Scientist: Which surface of the target, an XRE family transcriptional regulator from an unclassified Cryobacterium, does this nanobody cover?

The target sequence is: MNTTRWWAYVMRVTDNAGGVDIARKAEFDPSAVSRWKRGENPRWDFVLKFARAYGRNVLEALTEAGFITESESQLHDIKVGVADLTTVELLEEVLSRLR

The starting binder is: QVQLQESGGGLVQAGGSLRLSCAASGNIFNIAIMGWYRQAPGKERELVASINFIGITNYADSVKGRFTISRDNAKNTVYLQMNSLKPEDTAVYYCAAARPRGYIDDEPVLGGYNYWGQGTQVTVSS

Colleague: A patch of helices and loops, with the hydrophobic Trp44, Leu62, Phe67 and Ile68 alongside the charged Arg43, Asp45 and Glu72. Numbering is sequential along each chain, not an antibody scheme. All structures and binding effects here are computed, not measured.

Scientist: Each variant is compared with its parent, the best design so far. The binder's Ala32, in CDR1, rests against the target's Phe67. Would Ala32→Leu strengthen the grip?

Colleague: No, the predicted grip is far weaker, and no reliable pose emerges. There is probably too little room for leucine.

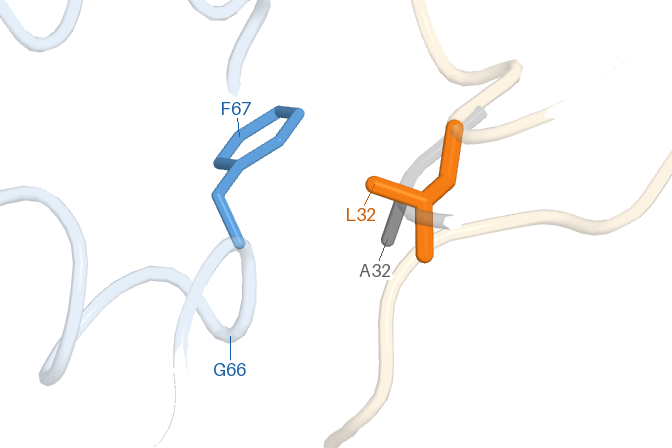
Ala32→Leu near the target's Gly66 and Phe67, with the old side chain gray, the new one orange and target residues blue. In every panel, a dashed line is a polar contact in that particular model; the text counts only contacts that most of the models share.

Scientist: Take Asn30→Asp with three CDR2 substitutions, Asn52→Glu, Ile54→Trp and Ile56→Thr. Asn30 grazes the target's Asn41 to Trp44 and Phe67, Asn52 hydrogen-bonds to Glu72, Ile54 contacts Ile68, and Ile56 contacts Glu72. True or false: this variant binds less tightly.

Colleague: True, far less tightly in the prediction, with no dependable placement. Glu52 might repel the target's Glu72, but no substitution can be singled out.

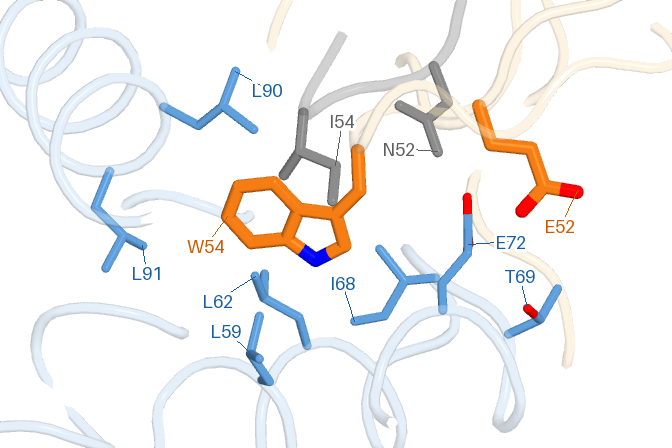
Ile54→Trp and Asn52→Glu near the target's Leu59, Ile68 and Glu72.

Scientist: The binder's Phe53 lies against the target's Trp44, Leu62 and Phe67. Might Phe53→Trp be expected to bind more poorly?

Colleague: Yes, poorer binding is expected, and the pose is uncertain. The larger ring may overfill this hydrophobic spot.

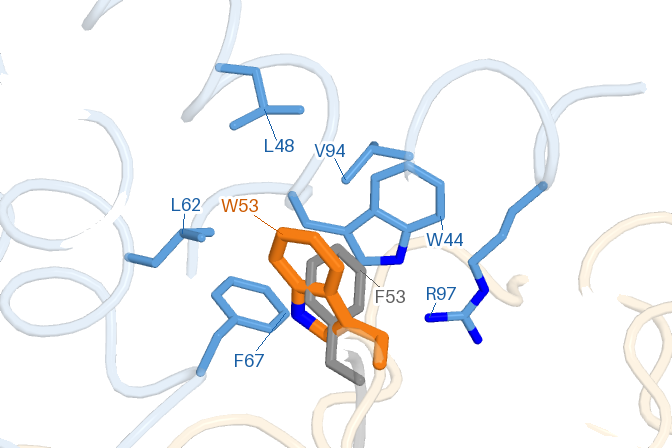
Phe53→Trp near the target's Trp44, Leu62 and Phe67.

Scientist: In CDR1, Phe29 contacts the target's Arg43, Trp44, Asp45 and Leu98, with a backbone hydrogen bond to Trp44. Is Phe29→Val neutral for binding?

Colleague: No, it is predicted to be very detrimental, leaving no credible pose. Valine probably cannot cover the surface that the flat ring does.

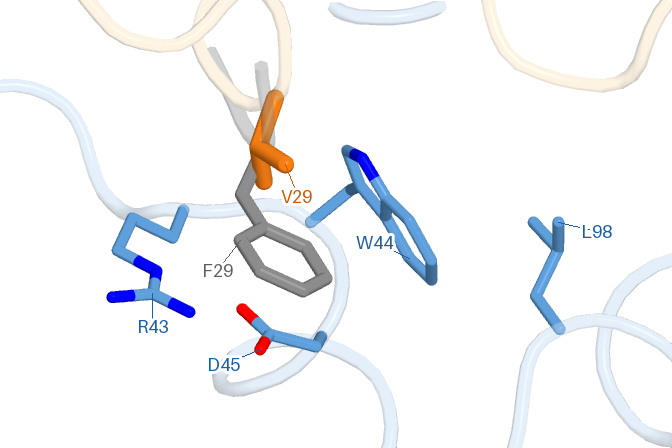
Phe29→Val near the target's Arg43, Trp44, Asp45 and Leu98.

Scientist: Consider Phe29→Ser with Pro100→Gly, Tyr103→Ser and Asp105→Tyr in CDR3. Pro100 sits on the target's Gly66 and Phe67, Tyr103 on Arg5, and Asp105 has no lasting contact. Is this binder stickier?

Colleague: No, it is modelled as much less sticky, without a trustworthy pose. Three rings that touched the target disappear together, which plausibly costs packing.

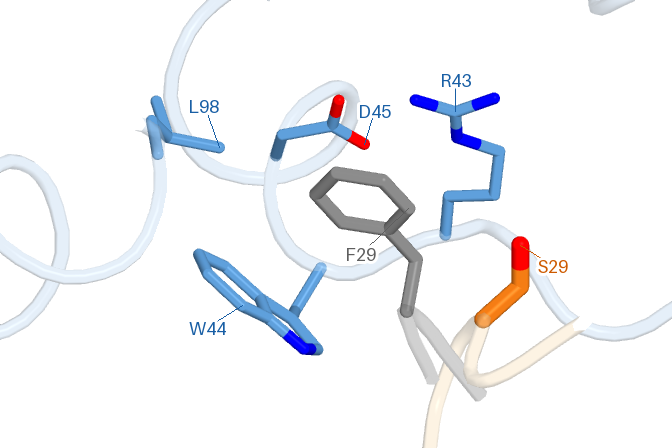
Phe29→Ser laid onto the parent's pose, near the target's Arg43, Trp44 and Asp45.

Scientist: What about Ile31→Arg, Phe53→Lys, Gly55→Asn and Pro100→Ile? Ile31 brushes the target's Trp44 and Phe67, Gly55 makes no steady contact, and the other two also lie against Phe67. Is this variant worse at binding?

Colleague: Yes, far worse by prediction, and its placement is unresolved. Positive charges may suit that hydrophobic patch badly, though the other substitutions could contribute.

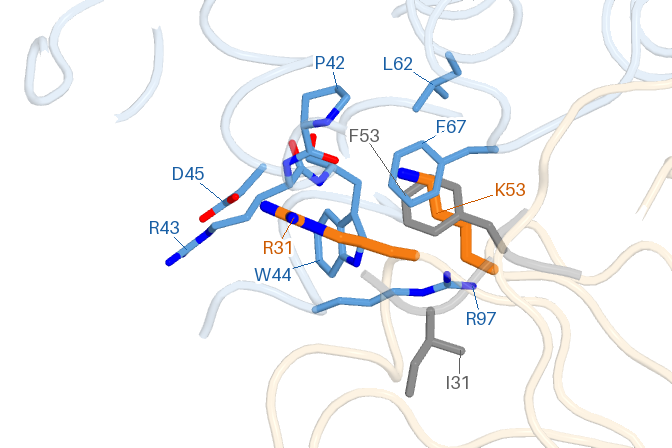
Phe53→Lys and Ile31→Arg laid onto the parent's pose, near the target's Trp44, Leu62 and Phe67.

Scientist: The backbone of the binder's Arg101 hydrogen-bonds to the target's Gly66. Would Arg101→Leu, with Phe29→Leu, Asn52→Ser and Tyr103→Asn, strengthen the grip?

Colleague: No, the computed grip is much weaker, with no convincing pose. The contacts with the target's Trp44, Glu72 and Arg5 are also at stake, so the cause stays open.

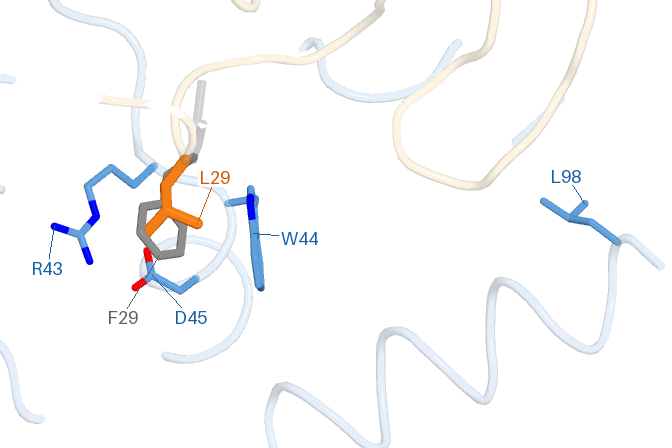
Phe29→Leu near the target's Arg43, Trp44, Asp45 and Leu98.

Scientist: Now Asn30→Trp, Phe53→Val, Gly102→Pro and Asn114→Asp. Asn30 and Gly102 skim the target's Asn41, Phe53 occupies the hydrophobic patch, and Asn114 has no stable contact. True or false: this variant binds less tightly.

Colleague: False; it is predicted to bind more tightly and becomes the parent. In a shifted pose, Trp30 lies against the target's Asn41 and Arg43 and hydrogen-bonds to the Asn41 backbone. Val53 keeps phenylalanine's three partners, Ile54 gains the target's Leu59, and Pro102 and Asp114 make no steady contact. Tryptophan's broad ring and hydrogen-bond donor may help, but its share isn't isolated.

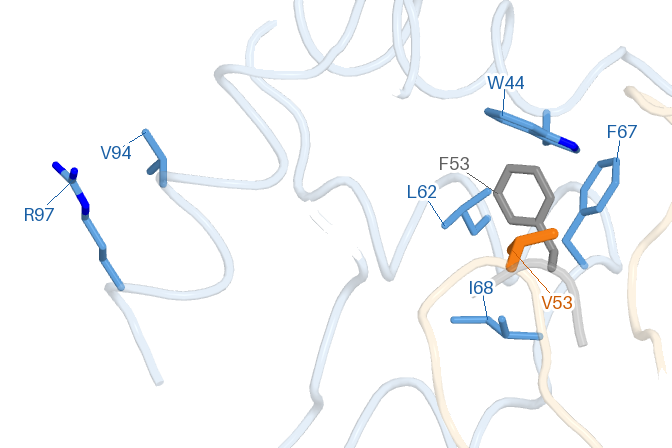
Phe53→Val near the target's Trp44, Leu62 and Phe67.

Scientist: In this parent, Phe29 still covers the target's Arg43, Trp44 and Asp45. Might Phe29→Ile bind more poorly?

Colleague: Yes, much poorer binding is expected, and no pose is dependable. Isoleucine is hydrophobic too, so shape seems to matter here.

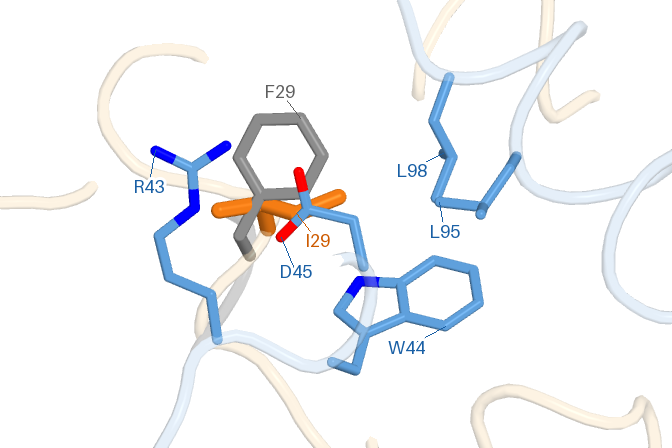
Phe29→Ile near the target's Arg43, Trp44 and Asp45.

Scientist: Pro108, in CDR3, has no lasting contact with the target. Is Pro108→Arg neutral?

Colleague: No, it is predicted to be beneficial, and is carried forward. The pose moves, Arg108 just reaches the target's Thr69, and Val53 loses the target's Leu62. Those contacts don't explain the gain.

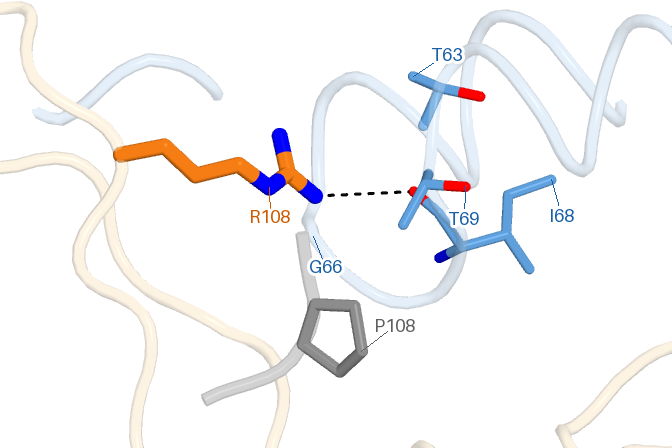
Pro108→Arg near the target's Gly66, Ile68 and Thr69, with the old binder laid onto the new pose.

Scientist: Ala32 still rests on the target's Phe67. Does Ala32→Val make the binder stickier?

Colleague: No, less sticky in the model. Val32 keeps that contact, but the target's Gly66 loses both its packing with Pro100 and its backbone hydrogen bond with Arg101. Extra bulk probably nudges CDR3 away, which fits the leucine result.

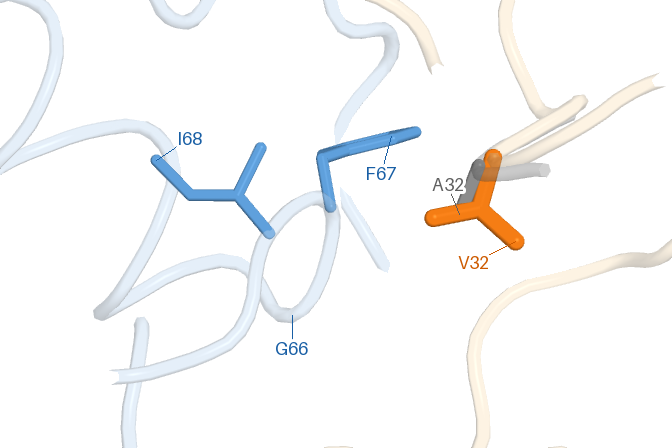
Ala32→Val near the target's Gly66, Phe67 and Ile68.

Scientist: Take Phe29→His, Asn52→Ser, Val53→Ile and Arg108→Ser. Phe29 and Val53 contact the target's Trp44, Asn52 bonds to Glu72, and Arg108 grazes Thr69. Is this variant worse at binding?

Colleague: No, it is predicted to be about equivalent, so the parent stays. The pose shifts, and His29 keeps phenylalanine's contacts while adding a hydrogen bond to the target's Arg43. Ile53 stays on Trp44, and neither serine makes steady contact. Another flat ring apparently serves at position 29, though gains and losses could be cancelling.

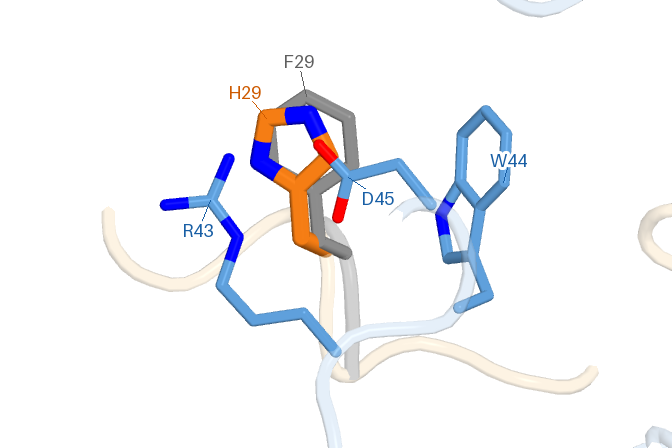
Phe29→His near the target's Arg43, Trp44 and Asp45.

Scientist: Ile54 now touches the target's Leu59, Ile68, His76 and Val94, while Phe29 and Val53 meet Trp44, and Tyr103 meets Arg5. Would Phe29→Asp, Val53→Phe, Ile54→Phe and Tyr103→Arg strengthen the grip?

Colleague: No, the predicted grip is far weaker, with no reliable pose. Losing the ring at 29, crowding CDR2 or placing arginine near the target's Arg5 could each contribute.

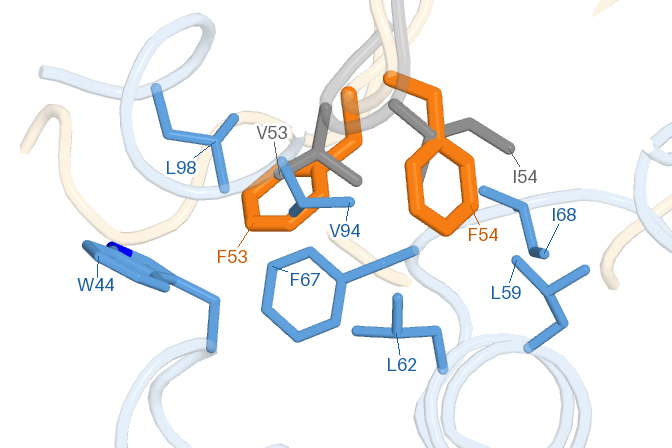
Ile54→Phe and Val53→Phe near the target's Trp44, Leu59, Leu62 and Ile68.

Scientist: Ile28, in CDR1, only brushes the target's Trp44. True or false: Ile28→Trp binds less tightly.

Colleague: True, far less tightly by prediction, and the pose is uncertain. So light a contact doesn't explain that; perhaps the bulk disturbs the loop carrying Phe29.

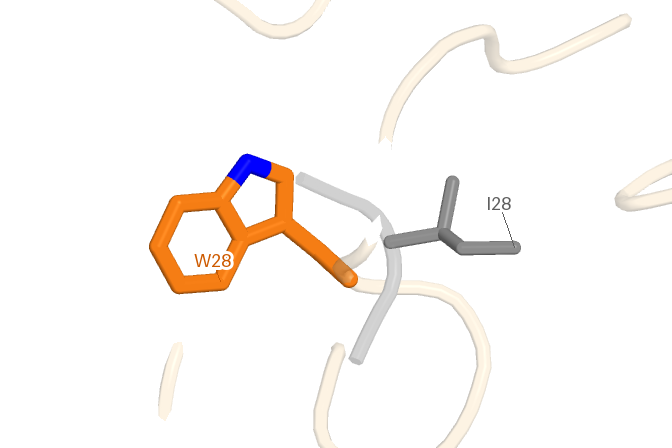
Ile28→Trp laid onto the parent's pose, with no target residue close enough to draw.

Scientist: Might Phe29→Asp alone, replacing the ring on the target's Arg43, Trp44 and Asp45, bind more poorly?

Colleague: Yes, far poorer binding is expected. In a shifted pose, Asp29 forms a salt bridge with Arg43 but loses Asp45 and Trp44, including the backbone hydrogen bond. The charge pair apparently cannot replace the ring.

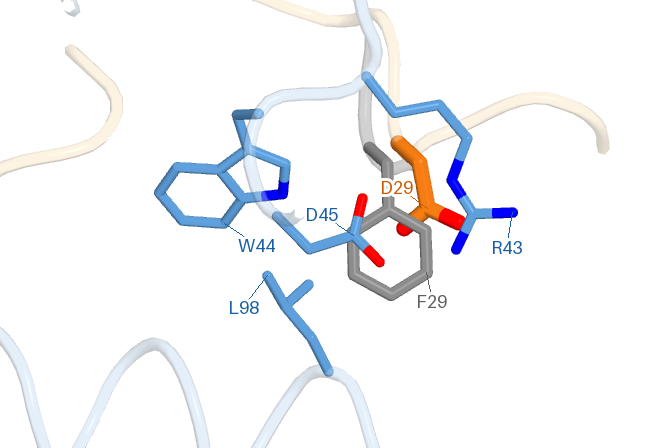
Phe29→Asp near the target's Arg43, Trp44 and Asp45.

Scientist: Is Ile28→Val, at that light contact with the target's Trp44, neutral?

Colleague: No, the computed effect is beneficial, and this variant becomes the parent. The pose adjusts, yet Val28 still only grazes Trp44, so the contacts offer no explanation. A smaller side chain may suit the loop, consistent with the tryptophan result.

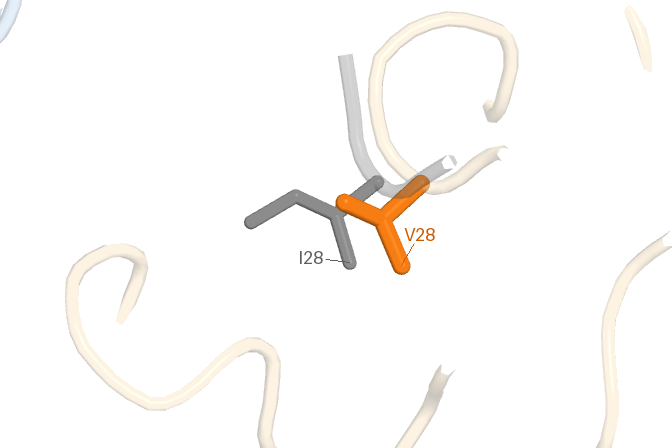
Ile28→Val, with no target residue close enough to draw.

Scientist: Ile104, in CDR3, skims the target's Arg5 and Thr69. Does Ile104→Leu make the binder stickier?

Colleague: No, about equally sticky in the prediction, so the parent stays. Leu104 makes no steady contact, suggesting those light touches add little.

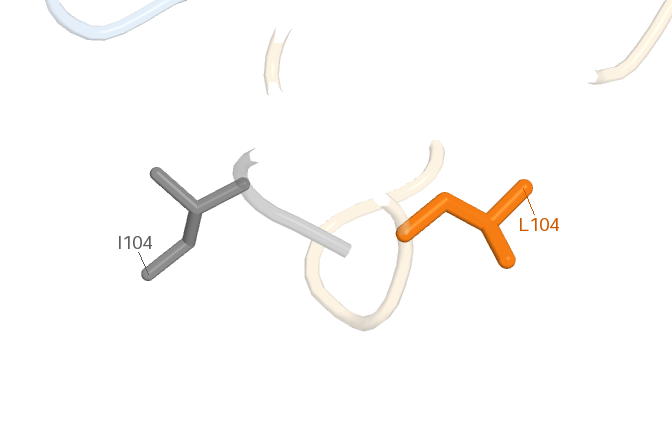
Ile104→Leu, with the old binder laid onto the new pose and no target residue close enough to draw.

Scientist: Which design is best overall?

Colleague: The one carrying Ile28→Val, Asn30→Trp, Phe53→Val, Gly102→Pro, Pro108→Arg and Asn114→Asp. It is predicted to bind far better than the start, with a confidently modelled interface.

Its sequence is: QVQLQESGGGLVQAGGSLRLSCAASGNVFWIAIMGWYRQAPGKERELVASINVIGITNYADSVKGRFTISRDNAKNTVYLQMNSLKPEDTAVYYCAAARPRPYIDDERVLGGYDYWGQGTQVTVSS

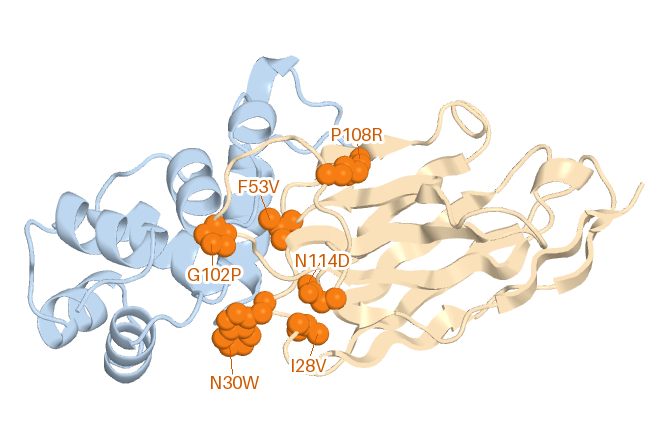
The final complex, with the target pale blue, the binder pale orange and side chains that differ from the start as orange spheres.

Scientist: So what does this target want from a binder?

Colleague: The predictions favor a flat ring at binder position 29, covering the target's Arg43 to Asp45 and bonding backbone to backbone with Trp44. They favor alanine at 32 against Phe67, with Pro100 and the Arg101 backbone meeting Gly66. In the best design, Trp30 covers the target's Asn41 to Arg43, Val53 meets Trp44, Leu62 and Phe67, Ile54 meets Leu59 and Ile68, and Asn52 and Ile56 engage Glu72, though none of those choices is isolated. Valine at 28 and arginine at 108 are favored for unclear reasons. The predictions argue against extra bulk at 32, tryptophan at 28 or 53, and trading the ring at 29 for a branched or acidic side chain.